Mutating a minibinder against a bacterial RadC-like JAB domain-containing protein

The target is a bacterial RadC-like JAB domain-containing protein: MPSLLGWRNDKIVRLDKFHPNLLNEATRIMNQSWETLVVFAPNFEIWNTKEGTKDEIHLSVKERHQLRDQYILHNHPIPGPFSPKDISICVTYGIARAYLIEPNGMLSVMERPTKGWPQQLMFLSEELLTDLYMLAMSGDLEGYDLQLERIAYEFKIEYWKVKIQ

The starting minibinder: MSERERREVLEAAFKDILASVIEGLIALVGFESVLDELAKLEGPFAREMLASDEFLKSLAEDIKPSLEEAGITKEEAIRRIREKLGV

The two are predicted to dock like this:
């Protein structure tokens, strides 16, 4: 009997708890060499998809206005966890849930706290930027991800990962 | 990594985040809200970057499409930021 998901490890977990639209889109974009943004309503109805470059996606002003309370999914063509900018976007737009899929099949999730995103993460302090970017530049992605977990714990952000392949 | 390289990485990262946030705020609530949020930045790093003419020009170029949609030139945006922050 399945009882728990959301373990912060690399173990394969039960995938029947994920909406098929999410899994299908994550699989579709996982290995792309460019970034794609998929926007879901909270019921996982897809209502926008944007193709970008290897590290940038452009949204019109109207499209940006519509992101509040939605779920988003994007890929990182070069493997890596959520960037500091990914966090800032969630805070700025009031995104309810962000998914990230990497080429290795790792699906990462940040969920908006019930009290809302902490405003201090909108711009990220020099200290937080330094901590994250120094780990990334040294290639220490495990340390980077542990720092993300620490930030999520400190700010009451639900952050978890699951490998879907 | 040298201190210079570290500083350059942080400056680029800060600009990228700032540009993204400013574009979001313009879209959601307008340019006056940008000024209000920038004024809340208190750290010496952020204030130093926002006092740099080169940084502000680069930032304004990155967000030019959003400024144009708001009817604001790059020069006007820079002027209003400097005035708001006292820099």
């Amino acid at each position: 009997m399945p009882s728990l998901l959301g373990w912060r490890n690399d173990k394969i977990v039960r995938l029947d708890k994920f909406h098929p639209n999410l899994l299908n889109e994550a699989t579709r974009i996982m290995n792309q060499s460019w970034e794609t943004l998929v926007v879901f309503a909270p019921n996982f109805e897809i209502w926008n998809t944007k193709e970008g470059t290897k590290d940038e996606i452009h949204l019109s002003v109207k499209e940006r206005h519509q992101l509040r309370d939605q779920y988003i999914l994007h890929n990182h063509p070069i493997p890596g966890p959520f960037s500091p900018k990914d966090i800032s976007i969630c805070v700025t737009y009031g995104i309810a849930r962000a998914y990230l899929i990497e080429p290795n099949g790792m699906l990462s999730v940040m969920e908006r706290p019930t009290k809302g995103w902490p405003q201090q993460l909108m711009f990220l302090s020099e200290e937080l930027l330094t901590d994250l970017y120094m780990l990334a530049m040294s290639g220490d992605l495990e340390g980077y991800d542990l720092q993300l977990e620490r930030i999520a714990y400190e700010f009451k952000i639900e952050y978890w990962k699951v490998k879907i392949q | 990594m040298s201190e210079r390289e570290r500083r350059e990485v942080l400056e680029a990262a800060f600009k990228d985040i700032l540009a993204s946030v400013i574009e979001g705020l313009i879209a959601l609530v307008g340019f006056e809200s940008v000024l209000d949020e920038l004024a809340k930045l208190e750290g010496p790093f952020a204030r130093e970057m926002l006092a740099s003419d080169e940084f502000l020009k680069s930032l304004a170029e990155d967000i030019k499409p959003s400024l144009e949609e708001a009817g604001i030139t790059k020069e006007e945006a820079i002027r209003r930021i400097r005035e708001k922050l006292g820099v």

All structures and binding effects here are computed, not measured, and may be mistaken.

The first trial, Leu10→His + Val21→Asp + Phe45→Arg + Ser66→Trp in the binder, scores far below the starting design. The variant cannot be placed reliably, so only the old contacts offer clues. In the first helix, Leu10 lies against target Leu129 and Thr130, and Val21 against target Met122 and Phe123. Polar or charged groups probably suit these greasy surfaces poorly, though no single mutation can be blamed.

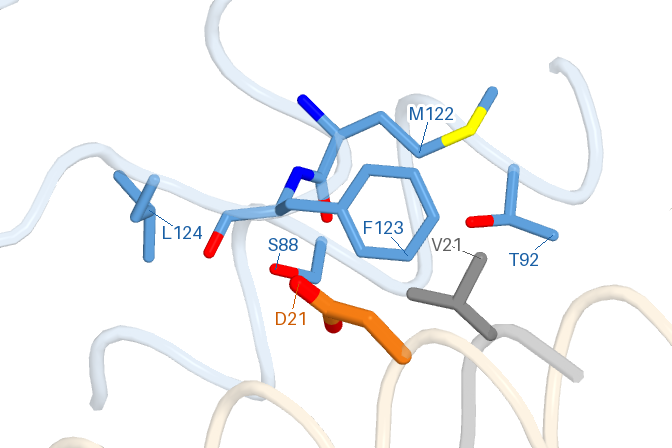
Val21→Asp, laid onto the earlier pose near target Met122 and Phe123, with the old side chain gray, the new one orange and target residues blue. These views use one predicted model apiece and draw its polar contacts as dashes; a bond that most other predictions lack is treated as absent in the text.

Leu10→Met + Glu37→Lys + Phe45→Tyr + Ser66→Asp is predicted to be strongly deleterious. Again there is no trustworthy binding mode. Besides altering Leu10, the set reverses a charge beside target Phe123, adds a hydroxyl beside target Glu126 and replaces a serine that hydrogen-bonds to target Arg64. Which change matters is unresolved.

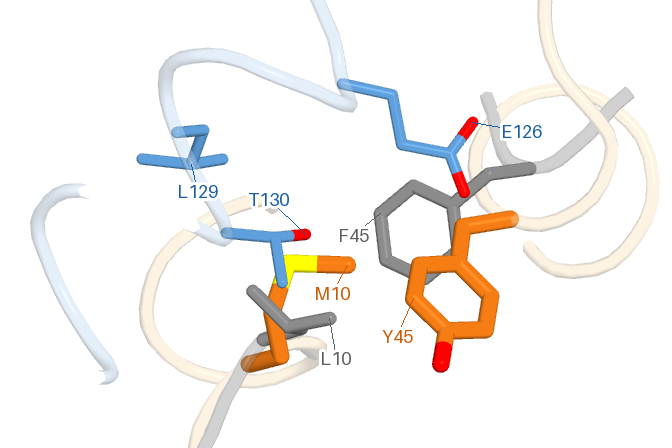
Leu10→Met and Phe45→Tyr with target Glu126, Leu129 and Thr130.

Val9→Ile is predicted to be neutral, and the starting sequence remains the working design. Valine in this first-helix position rests on target Tyr133 and Met137, whereas isoleucine only grazes target Met134. The exact packing here appears to matter little.

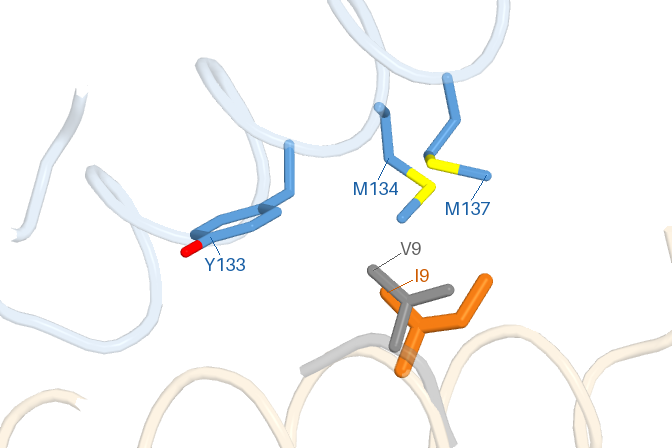
Val9→Ile beside target Tyr133, Met134 and Met137.

Ile17→Val is predicted to bind better and enters the working design. From the middle of the first helix, isoleucine reaches target Pro84, Lys85, Phe123 and Leu129; valine, one carbon smaller, keeps Pro84 and Phe123. Losing contacts does not explain a gain, although the shorter side chain may let the helix settle more comfortably.

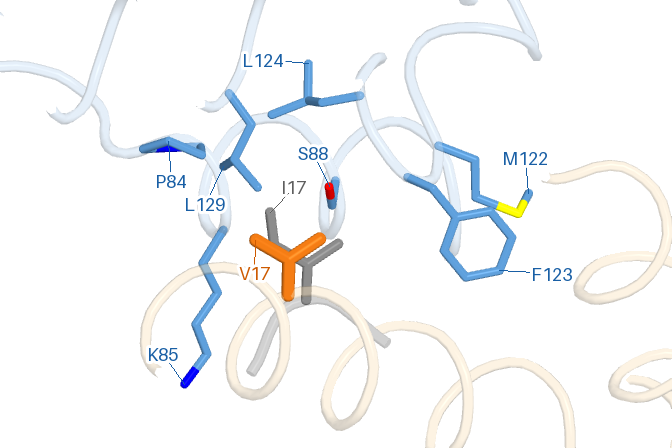
Ile17→Val among target Pro84, Lys85, Phe123 and Leu129.

Val21→Trp gives a much poorer predicted binder. Tryptophan still meets target Met122 and Phe123, but binder Asp16 loses its salt bridge to target Lys85, and binder Phe14 and Glu37 leave target Leu129 and Phe123, respectively. The bulky indole probably finds too little room and disturbs the surrounding interface.

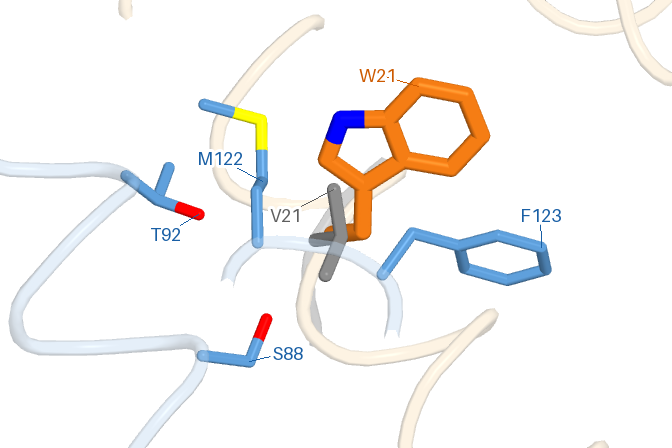
Val21→Trp with target Ser88, Thr92, Met122 and Phe123.

Ala13→Gly is predicted to stabilize the complex and is carried forward. The alanine packs against target Tyr133; with glycine, the binder backbone hydrogen-bonds to that tyrosine. Glycine usually costs helix stability, but removing the methyl group may allow a close approach that repays the cost.

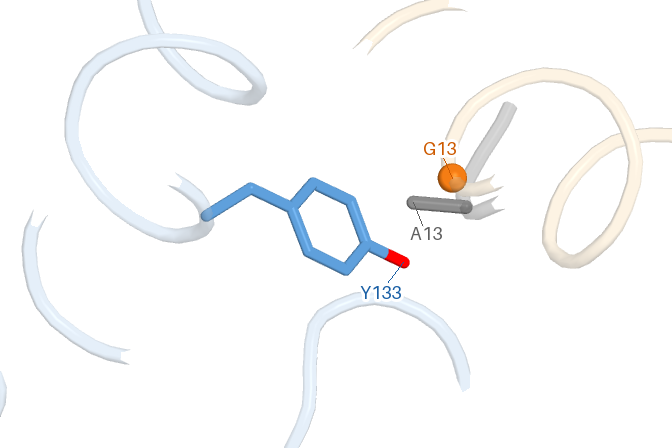
Ala13→Gly next to target Tyr133.

With Leu25→Pro, the binder scores far below the working design. Leucine only brushes target Thr92, yet the variant has no dependable docked position. The likely cause is the backbone: proline lacks an amide hydrogen and can kink the first helix, which carries most of the interface.

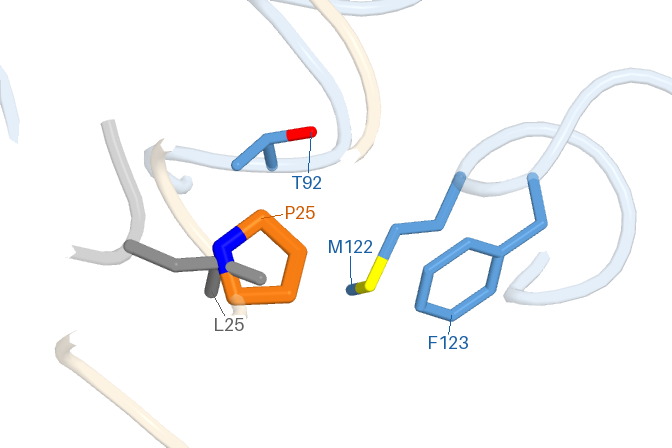
Leu25→Pro near target Thr92, Met122 and Phe123.

Gly13→Ala + Val17→Ile + Val21→Thr + Leu28→Ile is predicted to destabilize the complex severely. Thr21 adds hydrogen bonds to target Ser88 and the backbone of target Met122, and binder Glu23 gains a salt bridge to target Arg64. However, Ala13 trades the hydrogen bond with target Tyr133 for packing, and Ile28 keeps target His65 but loses Tyr93. Undoing both earlier gains may contribute, as may the cost of burying a hydroxyl. Extra polar contacts evidently do not guarantee a better prediction.

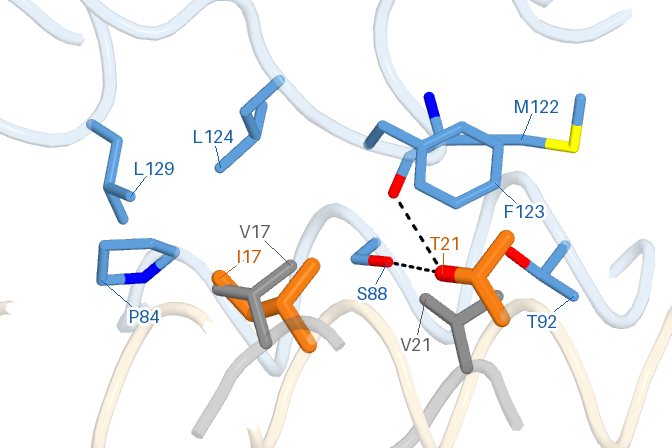
Val17→Ile and Val21→Thr with target Pro84, Ser88, Met122 and Phe123.

Leu41→Ile scores level with the working design and is not kept. Either isomer in this binder loop leans on target Phe123, suggesting that the ring accepts both shapes. Contacts gained and lost elsewhere seem to balance.

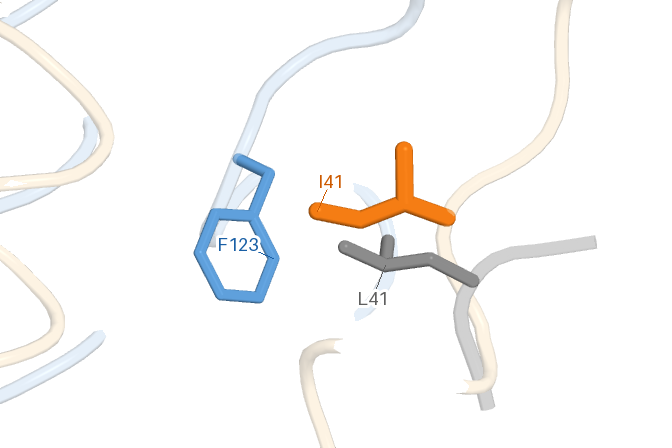
Leu41→Ile beside target Phe123.

The combination Val9→Leu + Phe14→Ser + Gly24→Arg + Leu41→Met is predicted to bind far worse. No convincing complex emerges. Binder Gly24 sits just within reach of target Arg64, Thr92 and Tyr93, so arginine could bring both crowding and charge repulsion. Serine also removes the ring that covers target Leu129. These possibilities cannot be separated from each other or from the two milder substitutions.

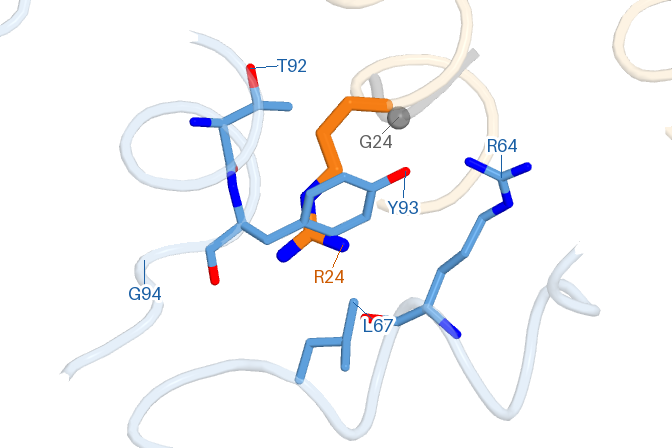
Gly24→Arg, laid onto the earlier pose near target Arg64, Thr92 and Tyr93.

Val17→Ile + Leu18→Ala + Ser66→Ile + Ala77→Leu is predicted to be beneficial, and all four mutations join the working design. Ile17 adds target Lys85 and Ser88 to valine's contacts, while Ala18 largely withdraws from target Phe123. In the fourth helix, Ser66 has no persistent partner by this stage, and isoleucine there finds a hydrophobic one in target Val61. Position 77, in the fifth helix, makes no lasting target contact either way.

Elsewhere, binder Glu23 forms a salt bridge with target Arg64, binder Glu69 hydrogen-bonds to the backbone of target Val61, and binder Glu37 shifts from target Phe123 to Met122. Closer engagement around Val61 and Arg64 is a plausible explanation, but the credit belongs to the set.

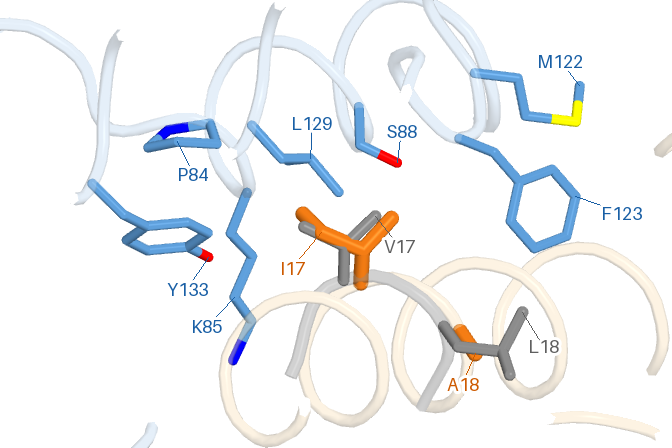
Val17→Ile and Leu18→Ala with target Pro84, Lys85, Ser88 and Phe123.

Ile17→Val, tried in this new background, is predicted to be neutral, so isoleucine stays. Valine gives up target Lys85 and Ser88 while holding Pro84 and Phe123. Its earlier advantage thus seems to depend on the surrounding sequence, and the preceding gain probably owes little to Ile17.

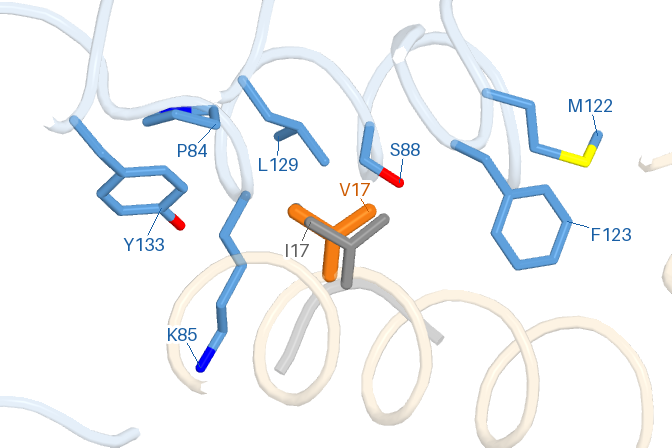
Ile17→Val among target Pro84, Lys85, Ser88 and Phe123.

Ala46→Ile is predicted to bind about as well as the working design and is set aside. Alanine in the third helix has no regular target contact; isoleucine touches target Glu126 and hydrogen-bonds to it through the binder backbone. Meanwhile binder Leu10 loses that glutamate, Val9 loses target Tyr133, and Glu69 loses its hydrogen bond to target Val61, so the effects may cancel.

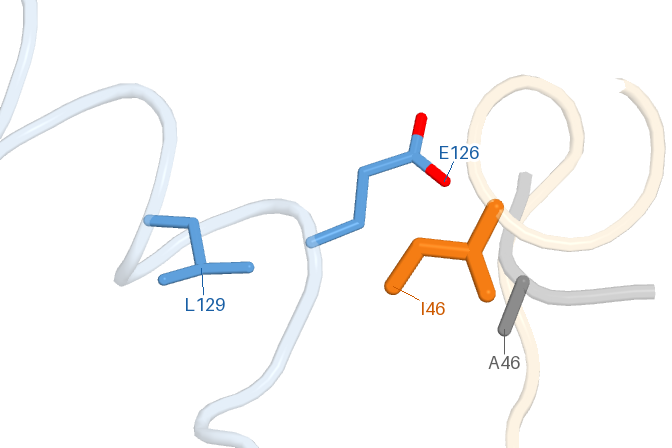
Ala46→Ile near target Glu126 and Leu129.

A repeat of Val9→Ile scores about the same as the working design, which retains valine. This time both side chains contact target Tyr133, Met134 and Met137, and the extra carbon finds no new partner.

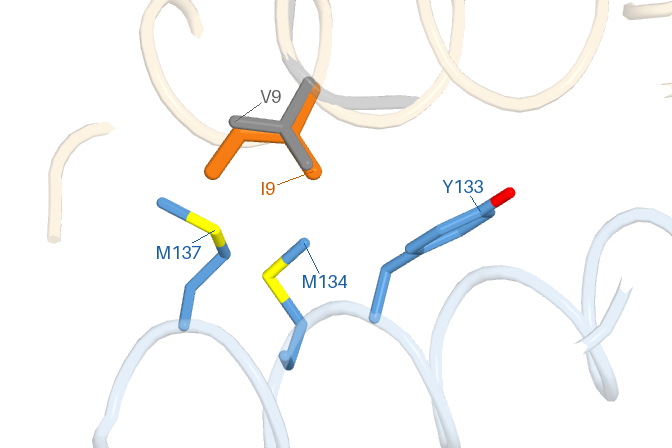
Val9→Ile with target Tyr133, Met134 and Met137.

Ala27→Ser is predicted neither to stabilize nor to destabilize the complex, and is not adopted. Late in the first helix, serine preserves alanine's packing against target Val61 and Arg64 and adds a hydrogen bond from its backbone to target His65. That bond may merely replace one with water.

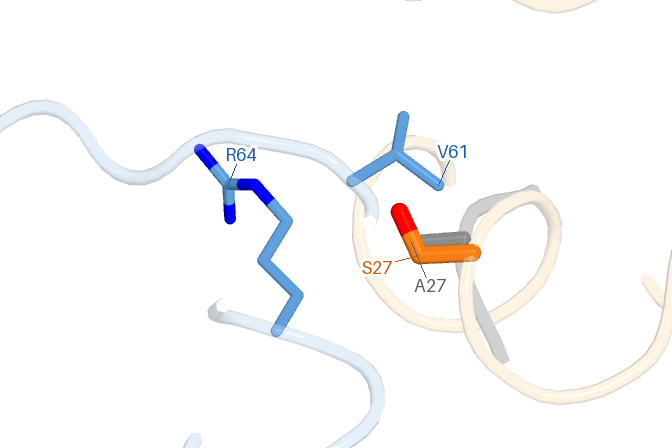
Ala27→Ser beside target Val61 and Arg64.

The best design overall comes from the eleventh trial. It differs from the start by Ala13→Gly + Leu18→Ala + Ser66→Ile + Ala77→Leu and is a far better predicted binder, with a confidently modelled interface: MSERERREVLEAGFKDIAASVIEGLIALVGFESVLDELAKLEGPFAREMLASDEFLKSLAEDIKPILEEAGITKEELIRRIREKLGV

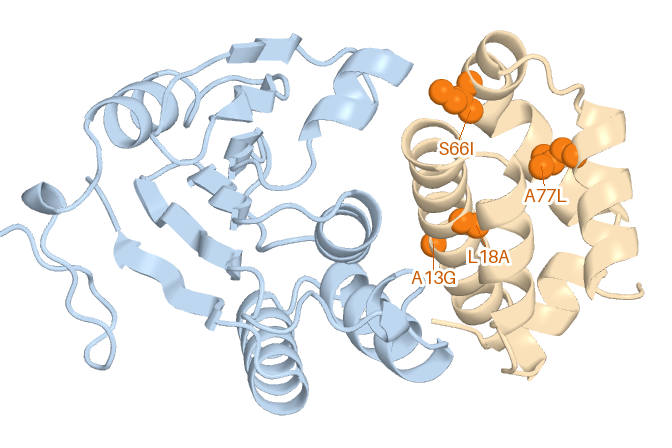
The final complex, with the target pale blue, the binder pale orange and side chains that differ from the start as orange spheres.

For this target, the predictions favor an unbroken first helix with a mostly hydrophobic face. Binder Val9 covers target Tyr133, Met134 and Met137, Leu10 and Phe14 meet target Leu129, and Leu28 meets target His65 and Tyr93. Target Phe123 is surrounded by aliphatic binder residues: isoleucine or valine at 17, a compact valine at 21, Leu38, and leucine or isoleucine at 41. The binder's acidic Asp16 and Glu23 pair with target Lys85 and Arg64. Glycine is preferred to alanine at 13, facing target Tyr133, and Ile66 against target Val61 is favored in company with Ala18 and Leu77.

The predictions argue against tryptophan at binder position 21 and proline at 25. Less certainly, because they appear only in combinations, polar replacements at 10, 14 and 21 and arginine at 24 are also best avoided.